Minibinder swaps against an Acetobacteraceae NYN domain protein

A tryptophan on one of the target's helices marked the binding site, alongside a stretch of leucines and prolines. The target was an NYN domain-containing protein from Acetobacteraceae, and the binder was a helical protein of 71 residues.

Target sequence: MLASIFRPTDRTALFIDGASLHHGARNLDFEVDFHALHTVFKESTDFKRAYYYAALPETEDYSPLRPLTDWLAYNGYCLVTKPARAFSDGNGRRRVKGNVNVEMAVDLISQAGRLDHAVLISGESDLRRAVEEAQARGTRVTVISSLRTQPPMIGDDLRRQADTFVELADIACHFTRNPAGNR

Starting binder: NSSSSLSDLDLSEQIEFALQVLRNMADNGGPQEAMRVLYGIEDLFSEFDDDDDFEKIRDFKEYLESQAENR

Co-folded model of the target and the binder:
């Protein structure tokens, strides 16, 4: 349960790999209520900030997702974006290539020591060393990802490094959109 | 190197993400605002080549119309 990992007086920040959350929600067949997600953290801790990381197409003047990421910003998410290369794959589909691991790692380490608790929504093993550094600076780290997706979304190295691993499917009920109101 | 395939969104996934946020907008700010944003990003959908993606957009417009009638 989320309540079991939170201490109301912990200085807490949430770090969200946007693609990881999207893929997790899709594979676990739920829709994220971003307002509820922010509220759960804000009301349960001494909440400092929610960060949402996304790699966007290389066009700096326009991104198809910009109006939607602006909405997230107005609703309490600090957006951290980076340019990413768009390309067409072998089937003619447009894809965006790039990850946000460096950005997340830098922000996590930069804030370690000023946070009691950092909560990461990501499964990327490349974050393992940044988690180790944050812990060395006195920050407890919870990683939220899923072992119930096919394939699993979290690497063993990251899961073992975290102070706590939380299965996304077990907590989704706290920030799932009500499916009765949509198709 | 990380598994960049899990951190990437193809066009269909971008449409799904867009619709999720737009439903959030309609829930919190009302259907007219969500409709205005949807019209402003329709170019994202100009390259869709999948009938399922087109139906998702049409179904979402019908959803917004239903929400507008309840307000």
């Amino acid at each position: 349960m989320l309540a079991s990992i939170f201490r109301p007086t912990d200085r807490t920040a949430l770090f969200i790999d946007g693609a990881s959350l999207h893929h997790g929600a899709r594979n676990l067949d739920f829709e994220v209520d971003f307002h509820a997600l922010h509220t759960v953290f804000k009301e349960s801790t001494d909440f400092k900030r929610a960060y949402y990381y996304a790699a966007l197409p290389e066009t700096e003047d326009y991104s198809p997702l910009r109006p939607l990421t602006d909405w997230l910003a107005y609703n309490g998410y600090c957006l951290v974006t980076k340019p990413a290369r768009a390309f067409s794959d072998g089937n003619g589909r447009r894809r965006v290539k790039g990850n946000v691991n460096v950005e997340m790692a830098v922000d996590l380490i930069s804030q370690a020591g000023r946070l009691d608790h950092a909560v990461l929504i990501s499964g990327e093993s490349d974050l393992r060393r940044a988690v180790e550094e944050a812990q060395a600076r006195g920050t407890r780290v919870t990683v939220i990802s899923s072992l119930r997706t096919q394939p699993p979304m979290i690497g063993d190295d990251l899961r073992r490094q975290a102070d706590t691993f939380v299965e996304l499917a077990d907590i989704a009920c706290h920030f799932t959109r009500n499916p009765a109101g949509n198709r | 190197n990380s598994s960049s395939s899990l951190s990437d969104l193809d066009l269909s996934e971008q449409i799904e993400f867009a619709l999720q946020v737009l439903r959030n907008m309609a829930d919190n700010g009302g259907p007219q605002e969500a409709m205005r944003v949807l019209y402003g990003i329709e170019d994202l959908f100009s390259e869709f080549d999948d009938d399922d993606d087109f139906e998702k957009i049409r179904d979402f417009k019908e959803y917004l119309e239903s929400q507008a009638e309840n307000r």

The binder's second helix initially ran from target His23 and Arg26 to that tryptophan, Trp71, while its third helix met target Pro64 and Pro67. Each step applied swaps to the incumbent, the best design so far. All structures and binding outcomes were computed, and none was tested experimentally.

1. Phe17Trp enlarged a second-helix ring that had rested against target Tyr52 and Leu65. With this swap in place, the binder was predicted to bind far better, and it became the incumbent. The tryptophan hydrogen-bonded to target Tyr52 and touched His22 and Leu68. An indole probably suited this spot because it combines a broad nonpolar face with a hydrogen-bond donor.

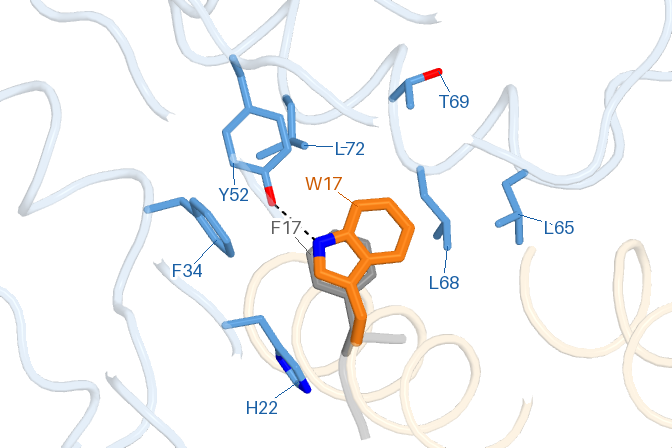
Phe17Trp near target His22, Tyr52, Leu65 and Leu68, with the old side chain gray, the new one orange and target residues blue. Only one of the repeated predictions is pictured each time, with dashes for its possible hydrogen bonds; the text goes by what most predictions agree on, which may be fewer bonds.

2. Leu6Val+Glu13Val altered the first and second helices. The leucine had touched target Met153 and made a backbone hydrogen bond to His23, while the glutamate had bonded to target His23 and Arg26. Predicted affinity was far lower than the incumbent's. Binder Val6 met target His23 and Glu124, Val13 only grazed target His22, and the intervening loop lost its histidine contacts. That rearrangement may explain the loss, though neither swap was isolated.

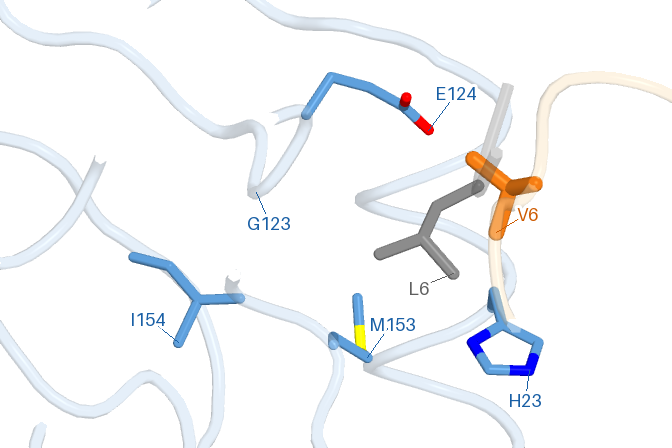
Leu6Val near target His23, Glu124 and Met153.

3. Asp8Ser+Glu13Gln+Met25Arg+Ile41Ser replaced a loop residue whose backbone bonded to target His23, the glutamate linking target His23 and Arg26, a methionine against target Trp71, and a third-helix isoleucine skimming target Pro64, Leu65 and Leu68. The variant was predicted to underperform the incumbent by a wide margin. It could not be placed reliably on the target, so no contacts explained the result.

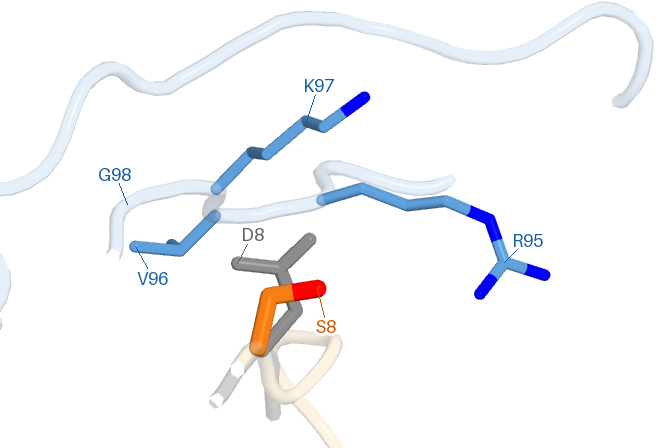
Asp8Ser beside target Arg95, Val96, Lys97 and Gly98.

4. Asn28Arg+Leu44Phe changed a second-helix asparagine against target Trp71 and a third-helix leucine against target Pro64 and Leu65. With both in place, the binder was expected to bind better, and they were carried forward. Each kept those contacts, the arginine adding target His35 and the phenylalanine target Pro57. Larger side chains plausibly covered more surface, although their contributions could not be separated.

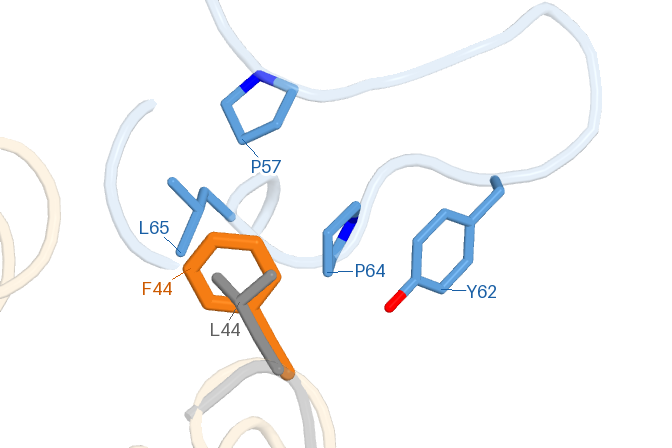
Leu44Phe near target Pro57, Tyr62, Pro64 and Leu65.

5. Ala18Trp replaced a small second-helix residue that had just brushed target Leu68. Computed affinity was lower than the incumbent's. The new ring reached target Leu56, Leu65, Leu68 and Thr69, but binder Trp17, Arg28 and Ile41 lost contact with target Leu68, Trp71 and Pro67, respectively. The added bulk seemed to displace packing that already fitted.

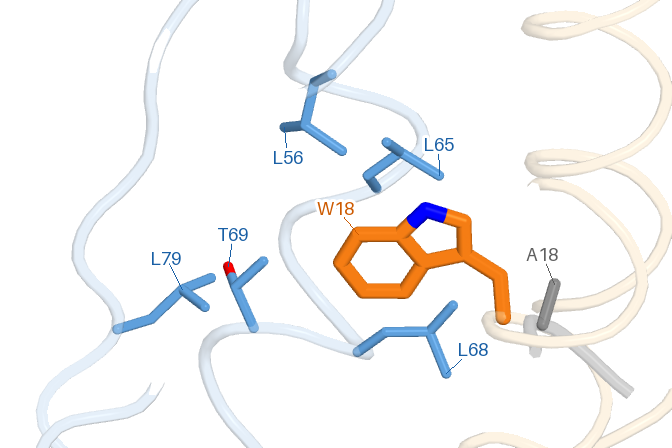
Ala18Trp among target Leu56, Leu65, Leu68 and Thr69.

6. Leu9Thr+Glu16Asn+Met25Leu+Tyr63Arg changed a loop leucine against target Ala19, His22 and His23, a glutamate paired with target Arg26, the methionine on target Trp71, and a fourth-helix tyrosine grazing target Arg177. The modelled binder underperformed the incumbent. The threonine traded packing for a backbone bond to target Val96, and the asparagine touched Arg26 without a salt bridge. Binder Leu25 stayed on target Trp71, while the arginine found no lasting partner. Lost loop packing and charge pairing were both plausible costs.

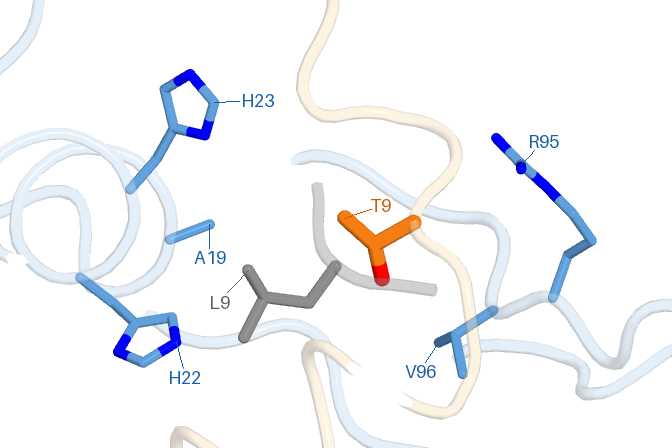
Leu9Thr near target Ala19, His22, His23 and Val96.

7. Asn1Leu+Asn24Ile replaced a terminal residue barely reaching target Glu124 and a second-helix asparagine that hydrogen-bonded to the backbone of target Val32 and Phe34 while touching Trp71. With these swaps, the binder was predicted to bind far worse. The leucine made no steady contact, and the isoleucine kept only target Trp71. A hydrocarbon side chain cannot make those hydrogen bonds, which probably mattered most.

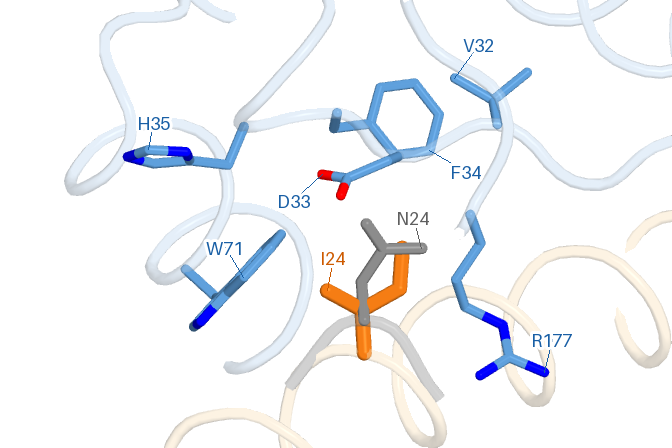
Asn24Ile near target Val32, Phe34 and Trp71.

8. Asp8Glu+Glu13Asp lengthened a loop acid lying loosely by target Ala19, His23 and Gly98, and shortened a helical one bonded to target His23. Predicted affinity was similar, and the incumbent stayed. Binder Glu8 bonded to target His23 and Gly98 and touched Lys97, while binder Asp13 exchanged its histidine contact for a salt bridge with target Arg26. Gains and losses may have balanced.

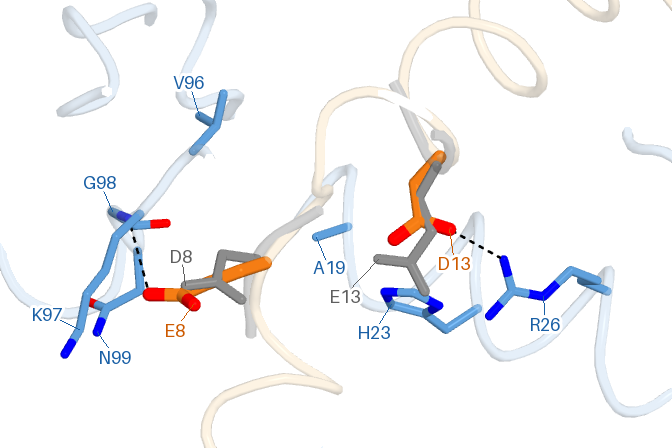
Asp8Glu+Glu13Asp near target His23, Arg26, Lys97 and Gly98.

9. Ser5Ala+Arg23Met changed a first-helix serine bonded to target Glu124 and a second-helix arginine that paired with target Glu31 but lay against target Arg177. The variant matched the incumbent in prediction and was not kept. The alanine's backbone bonded to target His23, and the methionine leaned on target Arg177. Relief of like-charge repulsion perhaps offset the lost salt bridge.

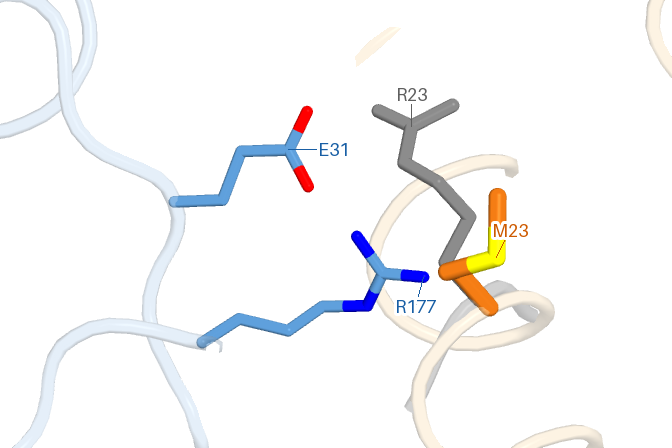
Arg23Met beside target Glu31 and Arg177.

10. Val21Ile+Phe44Lys altered a second-helix valine against target Leu68 and Trp71 and the ring covering target Pro57, Pro64 and Leu65. With this pair in place, the binder was expected to bind worse. The isoleucine met target Phe34, Leu68 and Leu72, and the lysine retained only target Pro64. A charged chain likely suited that nonpolar patch poorly, though the larger isoleucine may also have contributed.

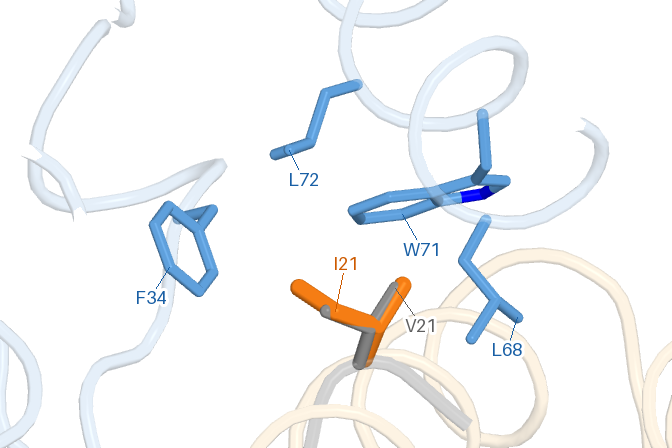
Val21Ile among target Phe34, Leu68, Trp71 and Leu72.

11. Phe48Glu put a charge in the loop after the third helix, where the phenylalanine had no stable target contact. Computed affinity was similar, and the incumbent remained. The glutamate also found no partner, suggesting that this position lay outside the interface.

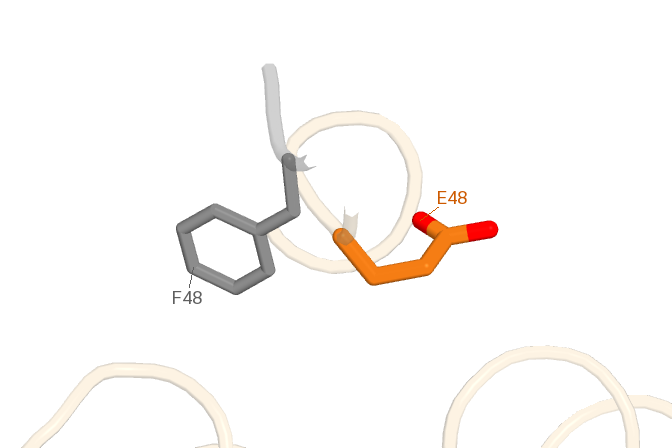
Phe48Glu, with no target residue close enough to draw.

12. Leu11Ile+Glu13Gln changed two residues early in the second helix, the leucine touching target Arg94 and Val96 and the glutamate bonded to target His23. The binder was predicted to match the incumbent, which stayed. The isoleucine kept target Arg94, and the glutamine only skimmed target His22, His23 and Arg26. Neither the charge nor the hydrogen bond at binder position 13 appeared essential.

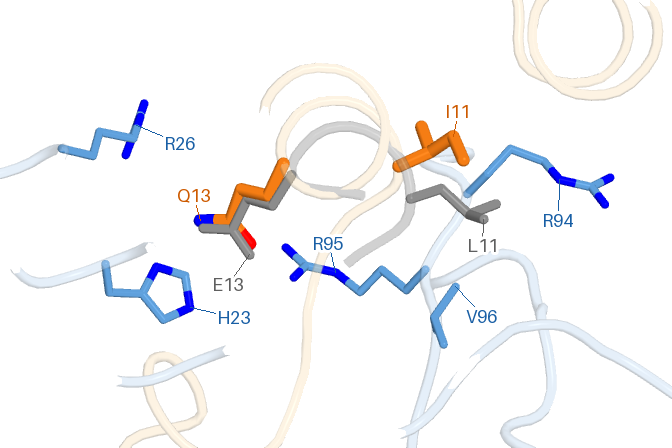
Leu11Ile+Glu13Gln near target His23, Arg26, Arg94 and Val96.

13. Asn24Tyr replaced the amide bonded to the backbone of target Val32 and Phe34. With tyrosine there, the binder was predicted to bind far worse. The ring touched target Phe34, His35, Trp71, Leu72 and Asn75, but the backbone bonds vanished, as they had with isoleucine. Broader packing apparently could not replace a compact, well-placed polar group.

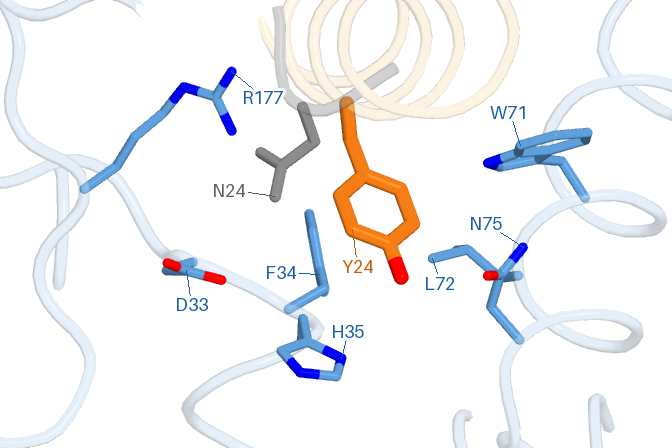
Asn24Tyr near target Phe34, His35, Trp71 and Asn75.

14. Trp17Tyr exchanged the indole that bonded to target Tyr52 and lay against Leu68. Modelled affinity was far lower than the incumbent's. The tyrosine touched target Tyr52 without a hydrogen bond and lost Leu68. Together with the first step, this suggested that the site needed the indole's size and donor geometry.

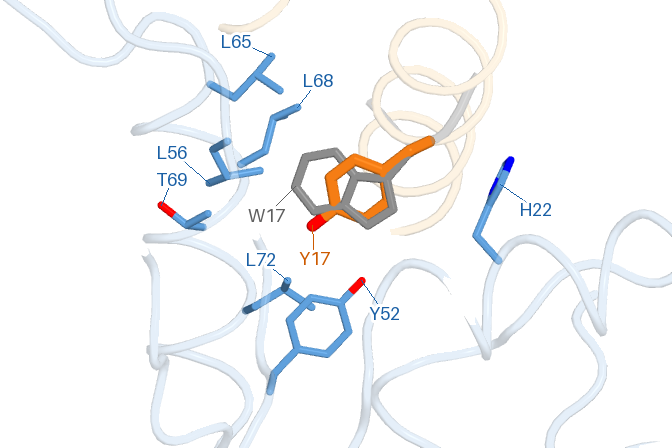
Trp17Tyr near target Tyr52, Leu56, Leu65 and Leu68.

15. Ser5Pro+Asp8Glu+Arg23Met+Ala68Ile changed the serine bonded to target Glu124, the aspartate near target Gly98, the arginine between target Glu31 and Arg177, and a fourth-helix alanine with no steady contact. The variant was predicted to outbind the incumbent and replaced it. Binder Pro5 and Glu8 made backbone bonds to target His23, and the glutamate also lay along target Lys97, Gly98 and Asn99. The methionine touched target Arg177, while the isoleucine stayed unengaged. A better-seated amino-terminal segment was one possible reason, but no single swap could be credited.

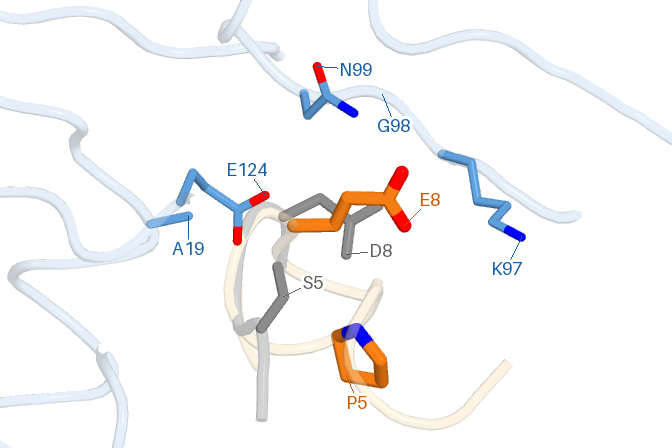
Ser5Pro+Asp8Glu near target Lys97, Gly98, Asn99 and Glu124.

16. Phe48Glu was tried on the new incumbent, whose loop phenylalanine still lacked a lasting target contact. With it in place, the binder was expected to bind about the same, and the swap was not kept. The glutamate again made no steady contact, consistent with a tolerant position.

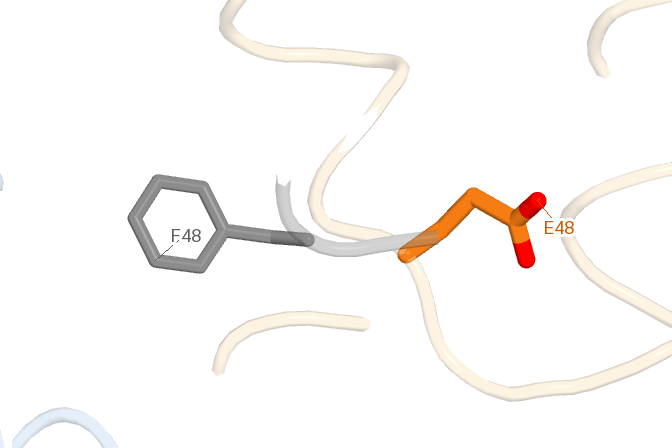
Phe48Glu, with no target residue within drawing distance.

The best design came from step 15 and carried Ser5Pro+Asp8Glu+Phe17Trp+Arg23Met+Asn28Arg+Leu44Phe+Ala68Ile. It was predicted to bind far better than the start, with a confidently modelled interface.

Final binder: NSSSPLSELDLSEQIEWALQVLMNMADRGGPQEAMRVLYGIEDFFSEFDDDDDFEKIRDFKEYLESQIENR

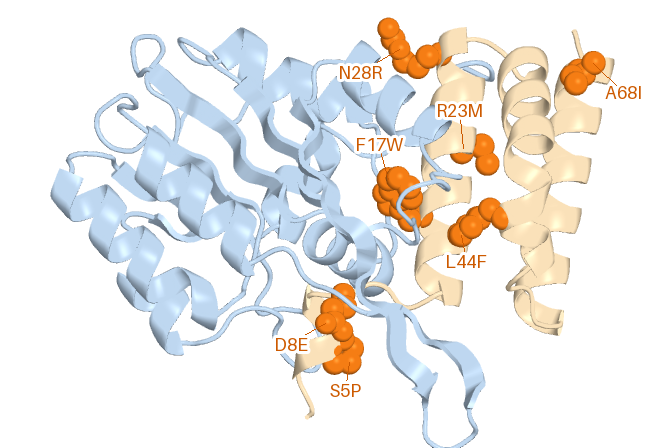
The final complex, with the target pale blue, the binder pale orange and side chains that differ from the start as orange spheres.

The predictions most clearly favored two binder residues: tryptophan at 17, bonded to target Tyr52 among leucines, and asparagine at 24, bonded to the backbone of target Val32 and Phe34. Combined swaps gave less direct support to phenylalanine at 44 on the target's proline patch, arginine at 28 by target His35 and Trp71, and valine at 21 on target Leu68 and Trp71. They likewise favored binder Pro5, Leu6, Glu8 and Leu9 around target His23, and an acid at 16 facing target Arg26. Binder positions 11, 13, 23 and 48 tolerated at least some change. The predictions disfavored a smaller ring at 17, a bulky one at 18, and any trade of the hydrogen bonds at 24 for packing alone.